Mutations in a minibinder against a bacterial DUF7674 protein

The target was a bacterial DUF7674 domain-containing protein.

Target sequence: MYSYLGIVNDLLREFPEIIKNYEKEIAWIKDTFQSRETEGQTIYFDRCFCDYIGHLLVNECQDNIKIKKVFTFLENMAVSEDQEVKNLLQVTVLEYLRSWYLLQNKSEKFMLPETRKIFDCVKSYLPEPLQDAIPYFPT

Starting binder sequence: MSKARREAYDYYLAEIIKIIEKLGEEGAEEDYELVLDVLDKLEGIDDAVVVAYAYRYIRSRLLRR

This is the structural model for those sequences.
């Protein structure tokens, strides 16, 4: 079962590759959030993980297995008994996917039931995507 | 406001401010106007949601260059 305090460790255990090229941001997180109650969950999810997800969706043909692994992880967040884990999923990943038509259109077919329920909630309060620009991806 | 939203709001707001200051210092008129146009179009939406939306758009457009 995922918890808010442990979710960054769970993320990095499943996707250790997402922190490549983010060493400065990670160092900043550690300096800024020295409290043991917060480890910069939103930065890991909104910067490292979202950039990874966006990259996979744009290049989906070769990475369907990885995309399905991502959405399995998101569904496990969506069913968490810890409401802050569900809030993290909503505020970071799902709002990111809602923000561009390209990402929304490519991601919806991979959404599992509980993730989709939260995504529908995001769609109810976010306006239409800002535009079709391709999100930034580090290479 | 959830814990995740508060953390994101503070971070995104700081980053947007840094971007605006840099664009102003550099005289990057077109990019500066793009940022202002985004903020204007999002007027009336909840402040935390506006900041998150604006940050994602601004980051995507400016960091691609």
């Amino acid at each position: 079962m995922y918890s808010y305090l442990g979710i960054v460790n769970d993320l990095l255990r499943e996707f250790p590759e997402i922190i490549k090229n983010y060493e400065k941001e990670i160092a900043w997180i550690k300096d800024t959030f020295q409290s043991r109650e917060t480890e910069g969950q939103t930065i890991y999810f909104d910067r490292c993980f979202c950039d990874y997800i966006g990259h996979l969706l744009v290049n989906e043909c070769q990475d369907n297995i990885k995309i399905k692994k991502v959405f399995t992880f998101l569904e496990n967040m969506a069913v968490s008994e810890d409401q802050e884990v569900k809030n993290l999923l909503q505020v970071t990943v799902l709002e990111y996917l809602r923000s561009w038509y390209l990402l929304q259109n490519k991601s919806e077919k991979f959404m599992l039931p509980e993730t989709r329920k939260i995504f529908d909630c995001v769609k109810s309060y976010l306006p239409e995507p800002l535009q079709d620009a391709i999100p930034y991806f580090p290479t | 406001m959830s814990k995740a939203r508060r953390e994101a709001y503070d971070y995104y707001l700081a980053e947007i401010i840094k971007i605006i200051e840099k664009l102003g210092e550099e005289g990057a008129e077109e990019d500066y106007e793009l940022v202002l146009d985004v903020l204007d179009k999002l007027e009336g939406i909840d402040d935390a949601v506006v900041v998150a939306y604006a940050y994602r758009y601004i980051r995507s457009r400016l960091l691609r260059r």

All structures and binding outcomes described here were computed by a predictive model, and none was measured.

The first trial made the mutation K3→A in the binder's first helix, and the variant scored far below the starting design. K3 had rested against the target's Y4 and E84 and formed a backbone hydrogen bond to E84. With alanine, the binder could not be placed reliably. Alanine keeps the backbone, so the loss probably lay in the long side chain, which can cover an aromatic ring and bring positive charge near a glutamate.

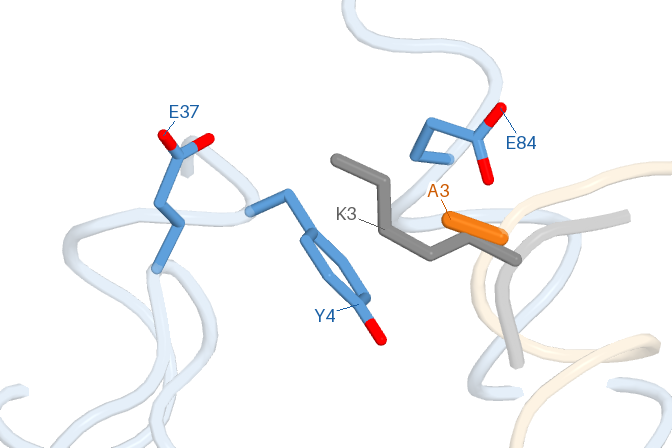
K3→A with target residues Y4, E37 and E84, showing the old side chain in gray, the new one in orange and the target's residues in blue. Each close-up shows one of several predicted models, with close polar atoms joined by dashes; the text follows the consensus of the predictions, so the two can differ.

Y57→S, in the binder's third helix, ranked worse than the starting design. The tyrosine had lain against the target's L130, and the serine variant had no dependable binding position. A small polar side chain presumably could not replace the broad surface that a ring offers to leucine.

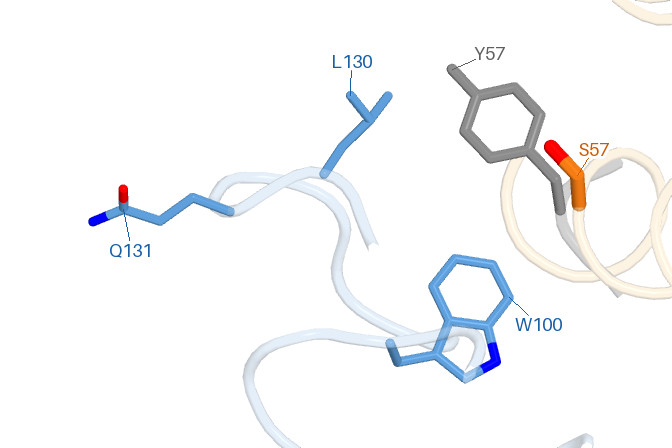
Y57→S with target residues W100, L130 and Q131.

With E7→D, in the first helix, predicted affinity increased. The glutamate had hydrogen-bonded to the target's Y4 and T38 and touched T42, whereas aspartate kept only the bond to Y4. Elsewhere, binder A4 met target Y4, the backbone of binder A8 bonded to target T42, and binder K18 reached target W28. Shortening the acid by one carbon may have let the helix settle more closely along the target. This variant became the best design so far.

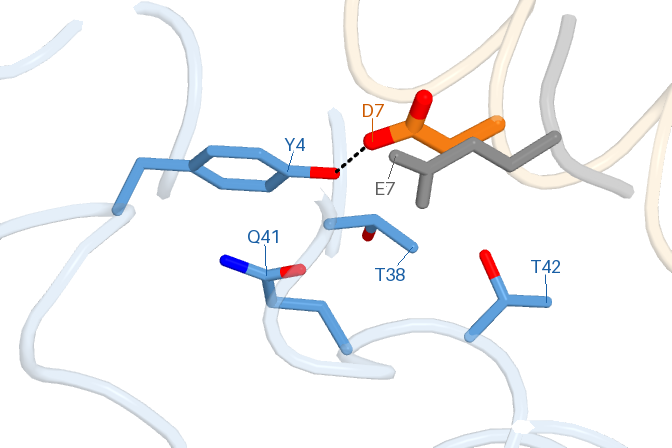
E7→D with target residues Y4, T38, Q41 and T42.

The next trial, E15→M in the first helix, scored about level with the best design so far. E15 had formed a salt bridge with the target's R47 but also sat near the like charge of target E25. Methionine exchanged both for a nonpolar contact with target I29. Binder Y11 and Y55 gained hydrogen bonds to target D46, while binder Y12 and R56 lost their polar links to it and binder A8 lost its bond to target T42. Gains and losses appeared to cancel, and the mutation was not kept.

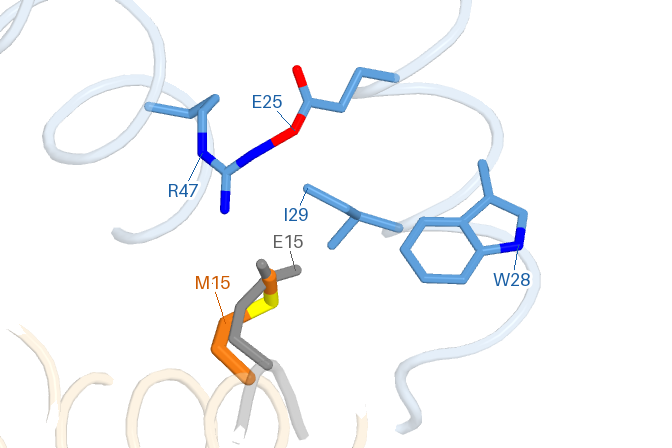
E15→M with target residues E25, W28, I29 and R47.

A8→R brought a large decrease in predicted affinity. The alanine, in the first helix, had been close enough to the target's T42 for a backbone hydrogen bond. The arginine variant found no well-defined position on the target, which suggested too little room for a long side chain.

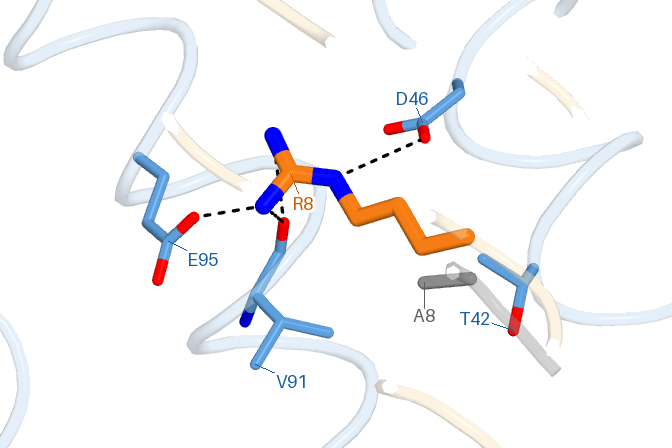
A8→R with target residues T42, D46, V91 and E95.

The variant carrying Y11→M, one turn further along, scored below the best design so far. Y11 had spread across the target's I29, T42 and I43 and hydrogen-bonded to R47. Methionine touched only I43 and D46, and binder K3 lost contact with target E84. A flexible chain without a hydroxyl seemed a poor substitute for a ring that served both nonpolar and polar neighbors.

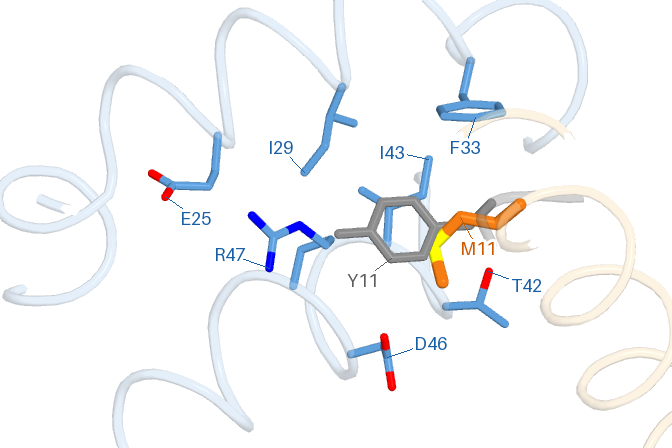
Y11→M with target residues E25, I29, F33, T42, I43, D46 and R47.

D7→L ranked far worse. The aspartate had hydrogen-bonded to the target's Y4, and with leucine the modelled complex became uncertain. Both acids tried here could accept hydrogen bonds from target hydroxyl groups. Leucine cannot, which probably explained the decline.

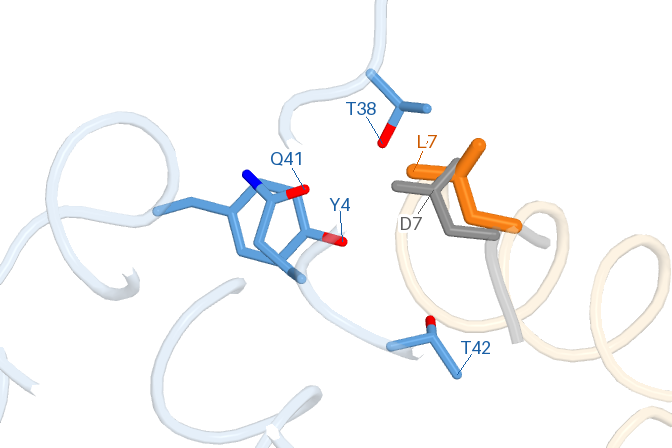
D7→L, laid onto the earlier design's pose, with target residues Y4, T38, Q41 and T42.

V49→S, in the third helix, scored above the best design so far. Valine had touched the target's Y125, and serine retained that contact while adding a hydrogen bond to target E95. Near the binder's amino terminus, S2 gained hydrogen bonds to target E84 and N87, and A4 met E84. Binder K3 stopped resting on E84, and binder R5 lost both its contact with target V91 and its salt bridge to E95. A small hydroxyl plausibly suited the neighboring carboxylate better than a methyl group did, although the distant changes may also have contributed. The best design so far now carried E7→D and V49→S.

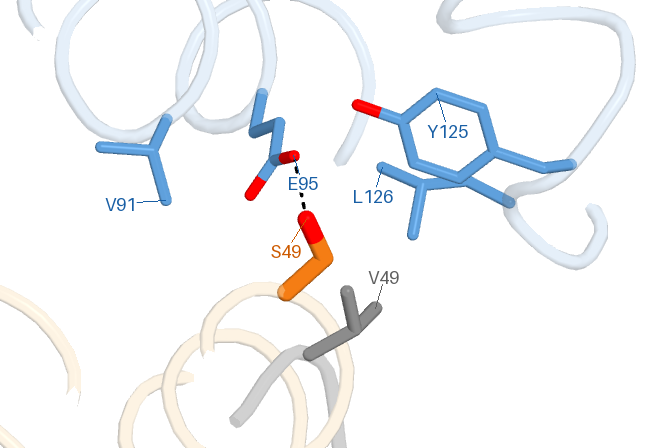
V49→S with target residues V91, E95, Y125 and L126.

Predicted affinity decreased sharply with S2→M. From the loop before the first helix, the serine had hydrogen-bonded to the target's E84 and N87. The methionine variant could not be positioned with any certainty, probably because a bulkier side chain with no hydroxyl fitted this polar patch badly.

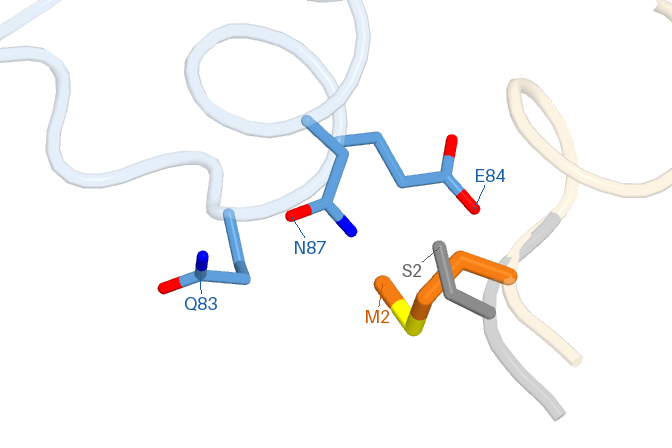
S2→M with target residues Q83, E84 and N87.

Y12→V, in the first helix, scored far below the best design so far. The tyrosine had lain against the target's T42 and D46 and hydrogen-bonded to D46, and no reliable complex emerged with valine. Valine lacks the reach and the hydroxyl, and it is also a modest helix former, so several causes were possible.

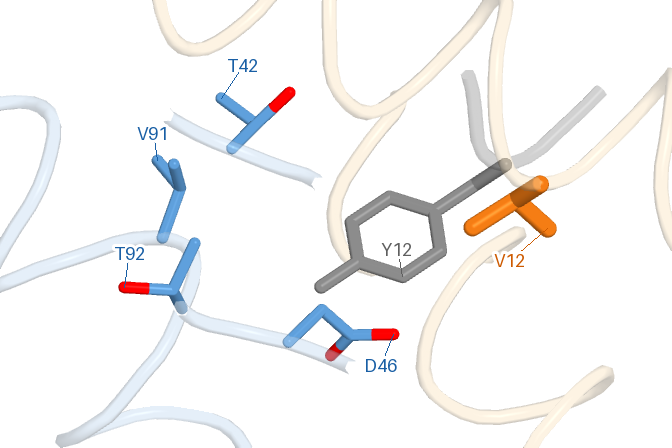
Y12→V with target residues T42, D46, V91 and T92.

The mutation A8→E ranked far worse. By this stage the alanine sat against the target's V91, and glutamate left the binding position unresolved. Since side chains of opposite charge had given the same result here, size or the burial of a charge was a likelier cause than the sign of that charge.

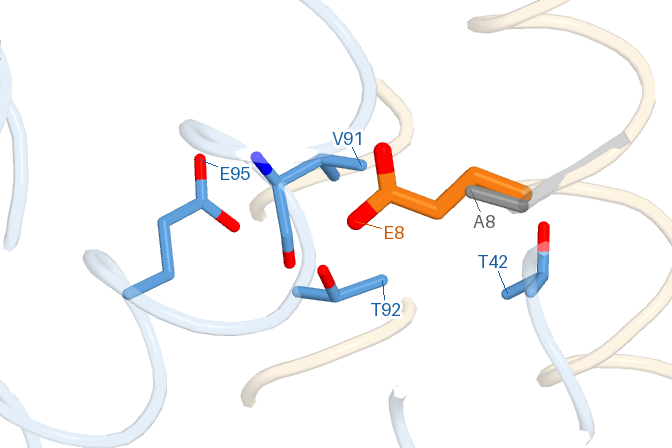
A8→E, laid onto the earlier design's pose, with target residues T42, V91, T92 and E95.

Under K3→N, predicted affinity decreased steeply. The lysine had leaned on the target's Y4, with its backbone bonded to target E84, and the asparagine variant had no trustworthy placement. Together with the alanine result, this suggested that polarity alone was insufficient and that lysine's length, its charge or both mattered.

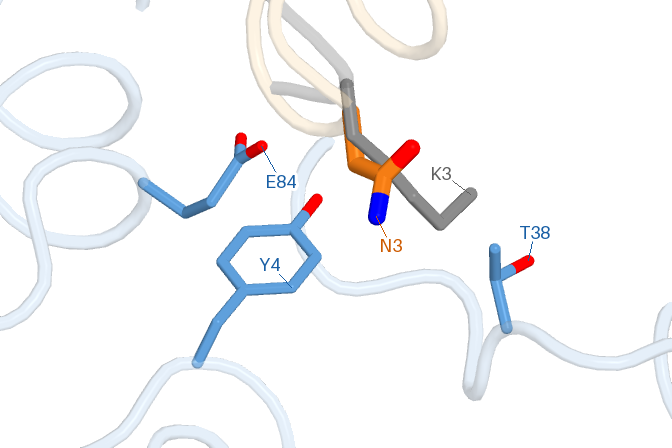
K3→N with target residues Y4, T38 and E84.

R56→K, in the third helix, scored far below the best design so far. The arginine had hydrogen-bonded to the backbone of the target's V91 and T92 while lying along E95 and Y96. With lysine, the prediction did not settle on a convincing complex. The charge was unchanged, so the site probably depended on arginine's flat guanidinium group, which can donate hydrogen bonds in several directions at once.

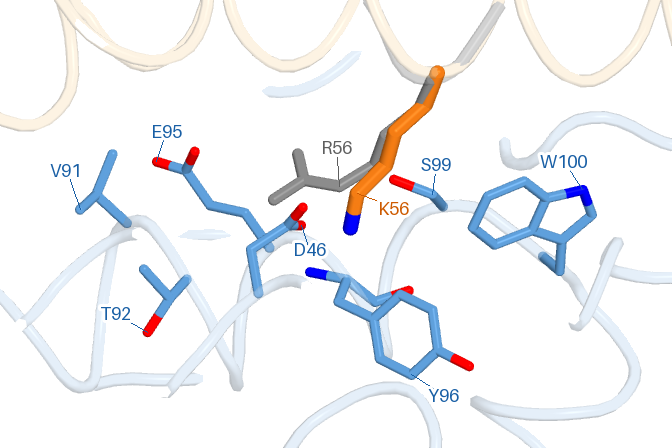
R56→K, laid onto the earlier design's pose, with target residues D46, V91, T92, E95, Y96, S99 and W100.

The S49→L variant ranked far worse. Leucine still touched the target's Y125 but could not reproduce serine's hydrogen bond to target E95. The binder moved on the target, with its S2 losing the bonds to target E84 and N87 and its A4 parting from E84. The order of serine, then valine, then leucine was consistent with a tight site that favored a small polar group.

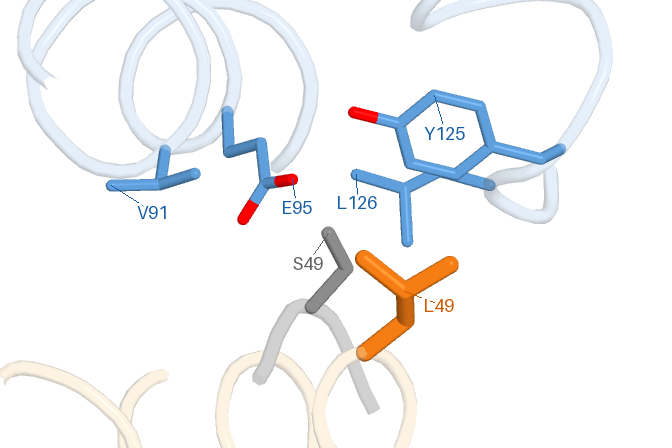
S49→L with target residues V91, E95, Y125 and L126.

R59→V, later in the third helix, led to a large decrease in predicted affinity. The arginine had only grazed the target's Y136, and valine made no lasting contact. The binder nevertheless changed position, and its R56 lost the bond to the backbone of target T92 and the contact with target Y96. The arginine's own slight contact did not explain this, though a β-branched residue may have disturbed the helix that carries R56.

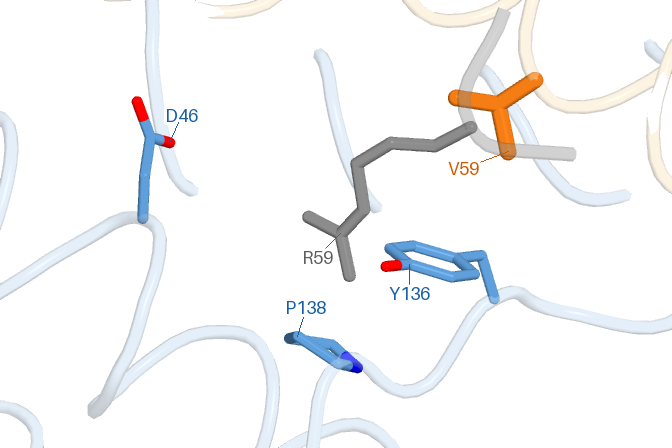
R59→V with target residues D46, Y136 and P138.

I19→L, in the first helix, scored far below the best design so far. Neither side chain made a persistent contact with the target, yet the binder sat differently and its R5 lost touch with target N87. The contacts left the size of the effect unexplained, and altered packing within the binder was only one possibility.

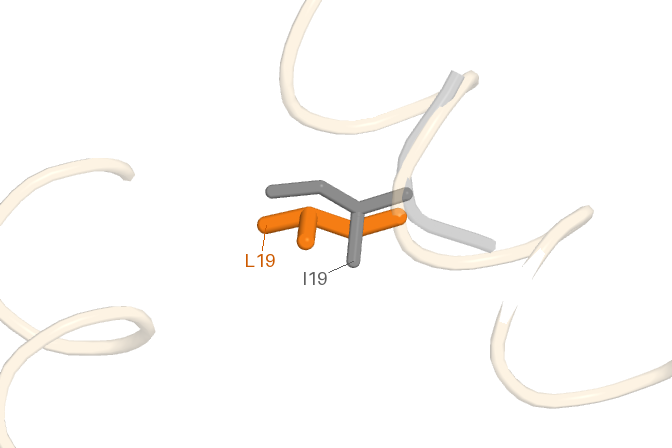
I19→L, with no target residue close enough to be drawn.

E15→M was tried again, now alongside S49, and predicted affinity increased. Methionine once more gave up the salt bridge to the target's R47 and lay against target I29. Binder D7 traded its hydrogen bond to target Y4 for bonds to target T42, including its backbone, and binder K18 gained contact with target W28. Binder Y11 lost its bond to target R47, and binder R5 left target N87. The same mutation had been neutral with V49, so the value of the nonpolar contact apparently depended on how the rest of the binder was seated. M15 joined D7 and S49 in the best design so far.

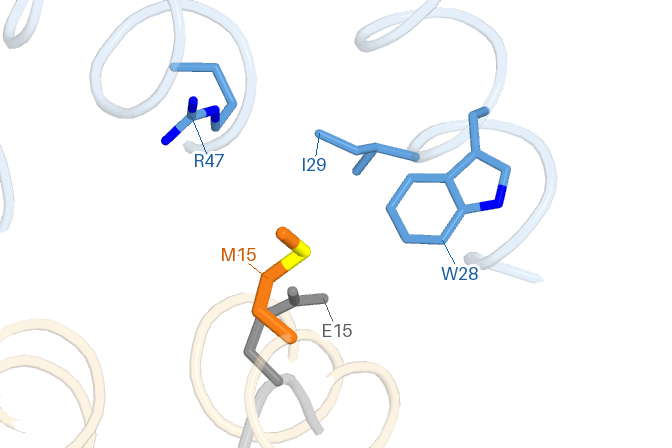
E15→M with target residues W28, I29 and R47.

A8→L ranked far worse. Alanine had been nestled against the target's V91, and with leucine no clear binding position was found. Leucine is uncharged and nonpolar, so crowding was the simplest explanation common to all three replacements at this position.

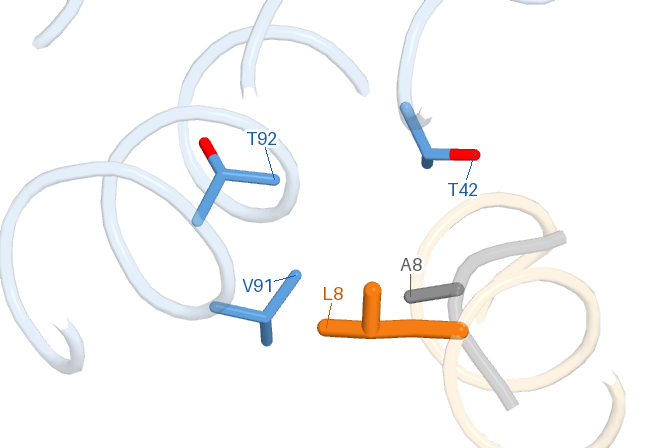
A8→L with target residues T42, V91 and T92.

The best design overall combined E7→D, E15→M and V49→S. It ranked far better than the starting design, and its interface was predicted with confidence.

Final binder sequence: MSKARRDAYDYYLAMIIKIIEKLGEEGAEEDYELVLDVLDKLEGIDDASVVAYAYRYIRSRLLRR

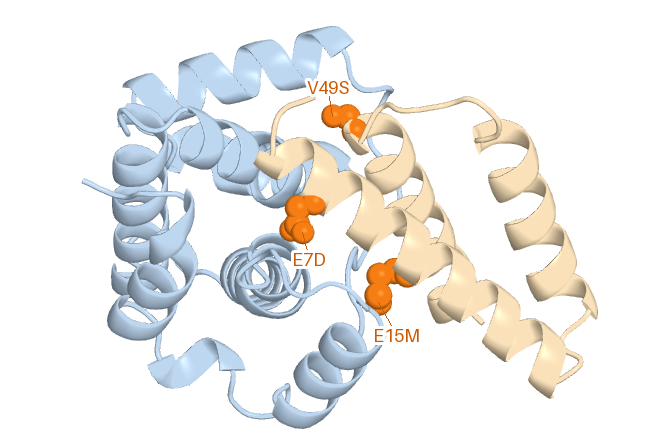
The whole final complex, with the target in pale blue, the binder in pale orange and the side chains that differ from the start as orange spheres.

Against this target, the predictions favor an interface carried by the binder's amino-terminal end and its first and third helices. At the amino-terminal end, they favor serine at binder position 2 for the target's E84 and N87, lysine at 3 beside target Y4 and E84, and a short acid at 7 near target T38 and T42. Position 8, facing target V91, is best left as small as alanine. Tyrosines at 11 and 12 supply both surface and hydrogen bonds around target T42, I43 and D46, and methionine at 15 can cover target I29, although its benefit appeared only with S49 present.

On the third helix, the predictions favor a small hydroxyl at binder position 49 for the target's E95, arginine at 56 for the target backbone at T92, and a large ring at 57 against target L130. They disfavor added bulk at 2, 8 and 49, a nonpolar residue at 7, smaller side chains at 3, 11, 12 and 57, and lysine as a stand-in for R56. They also favor retaining binder I19 and R59, where mutations were costly even though these residues had little or no contact with the target when tested.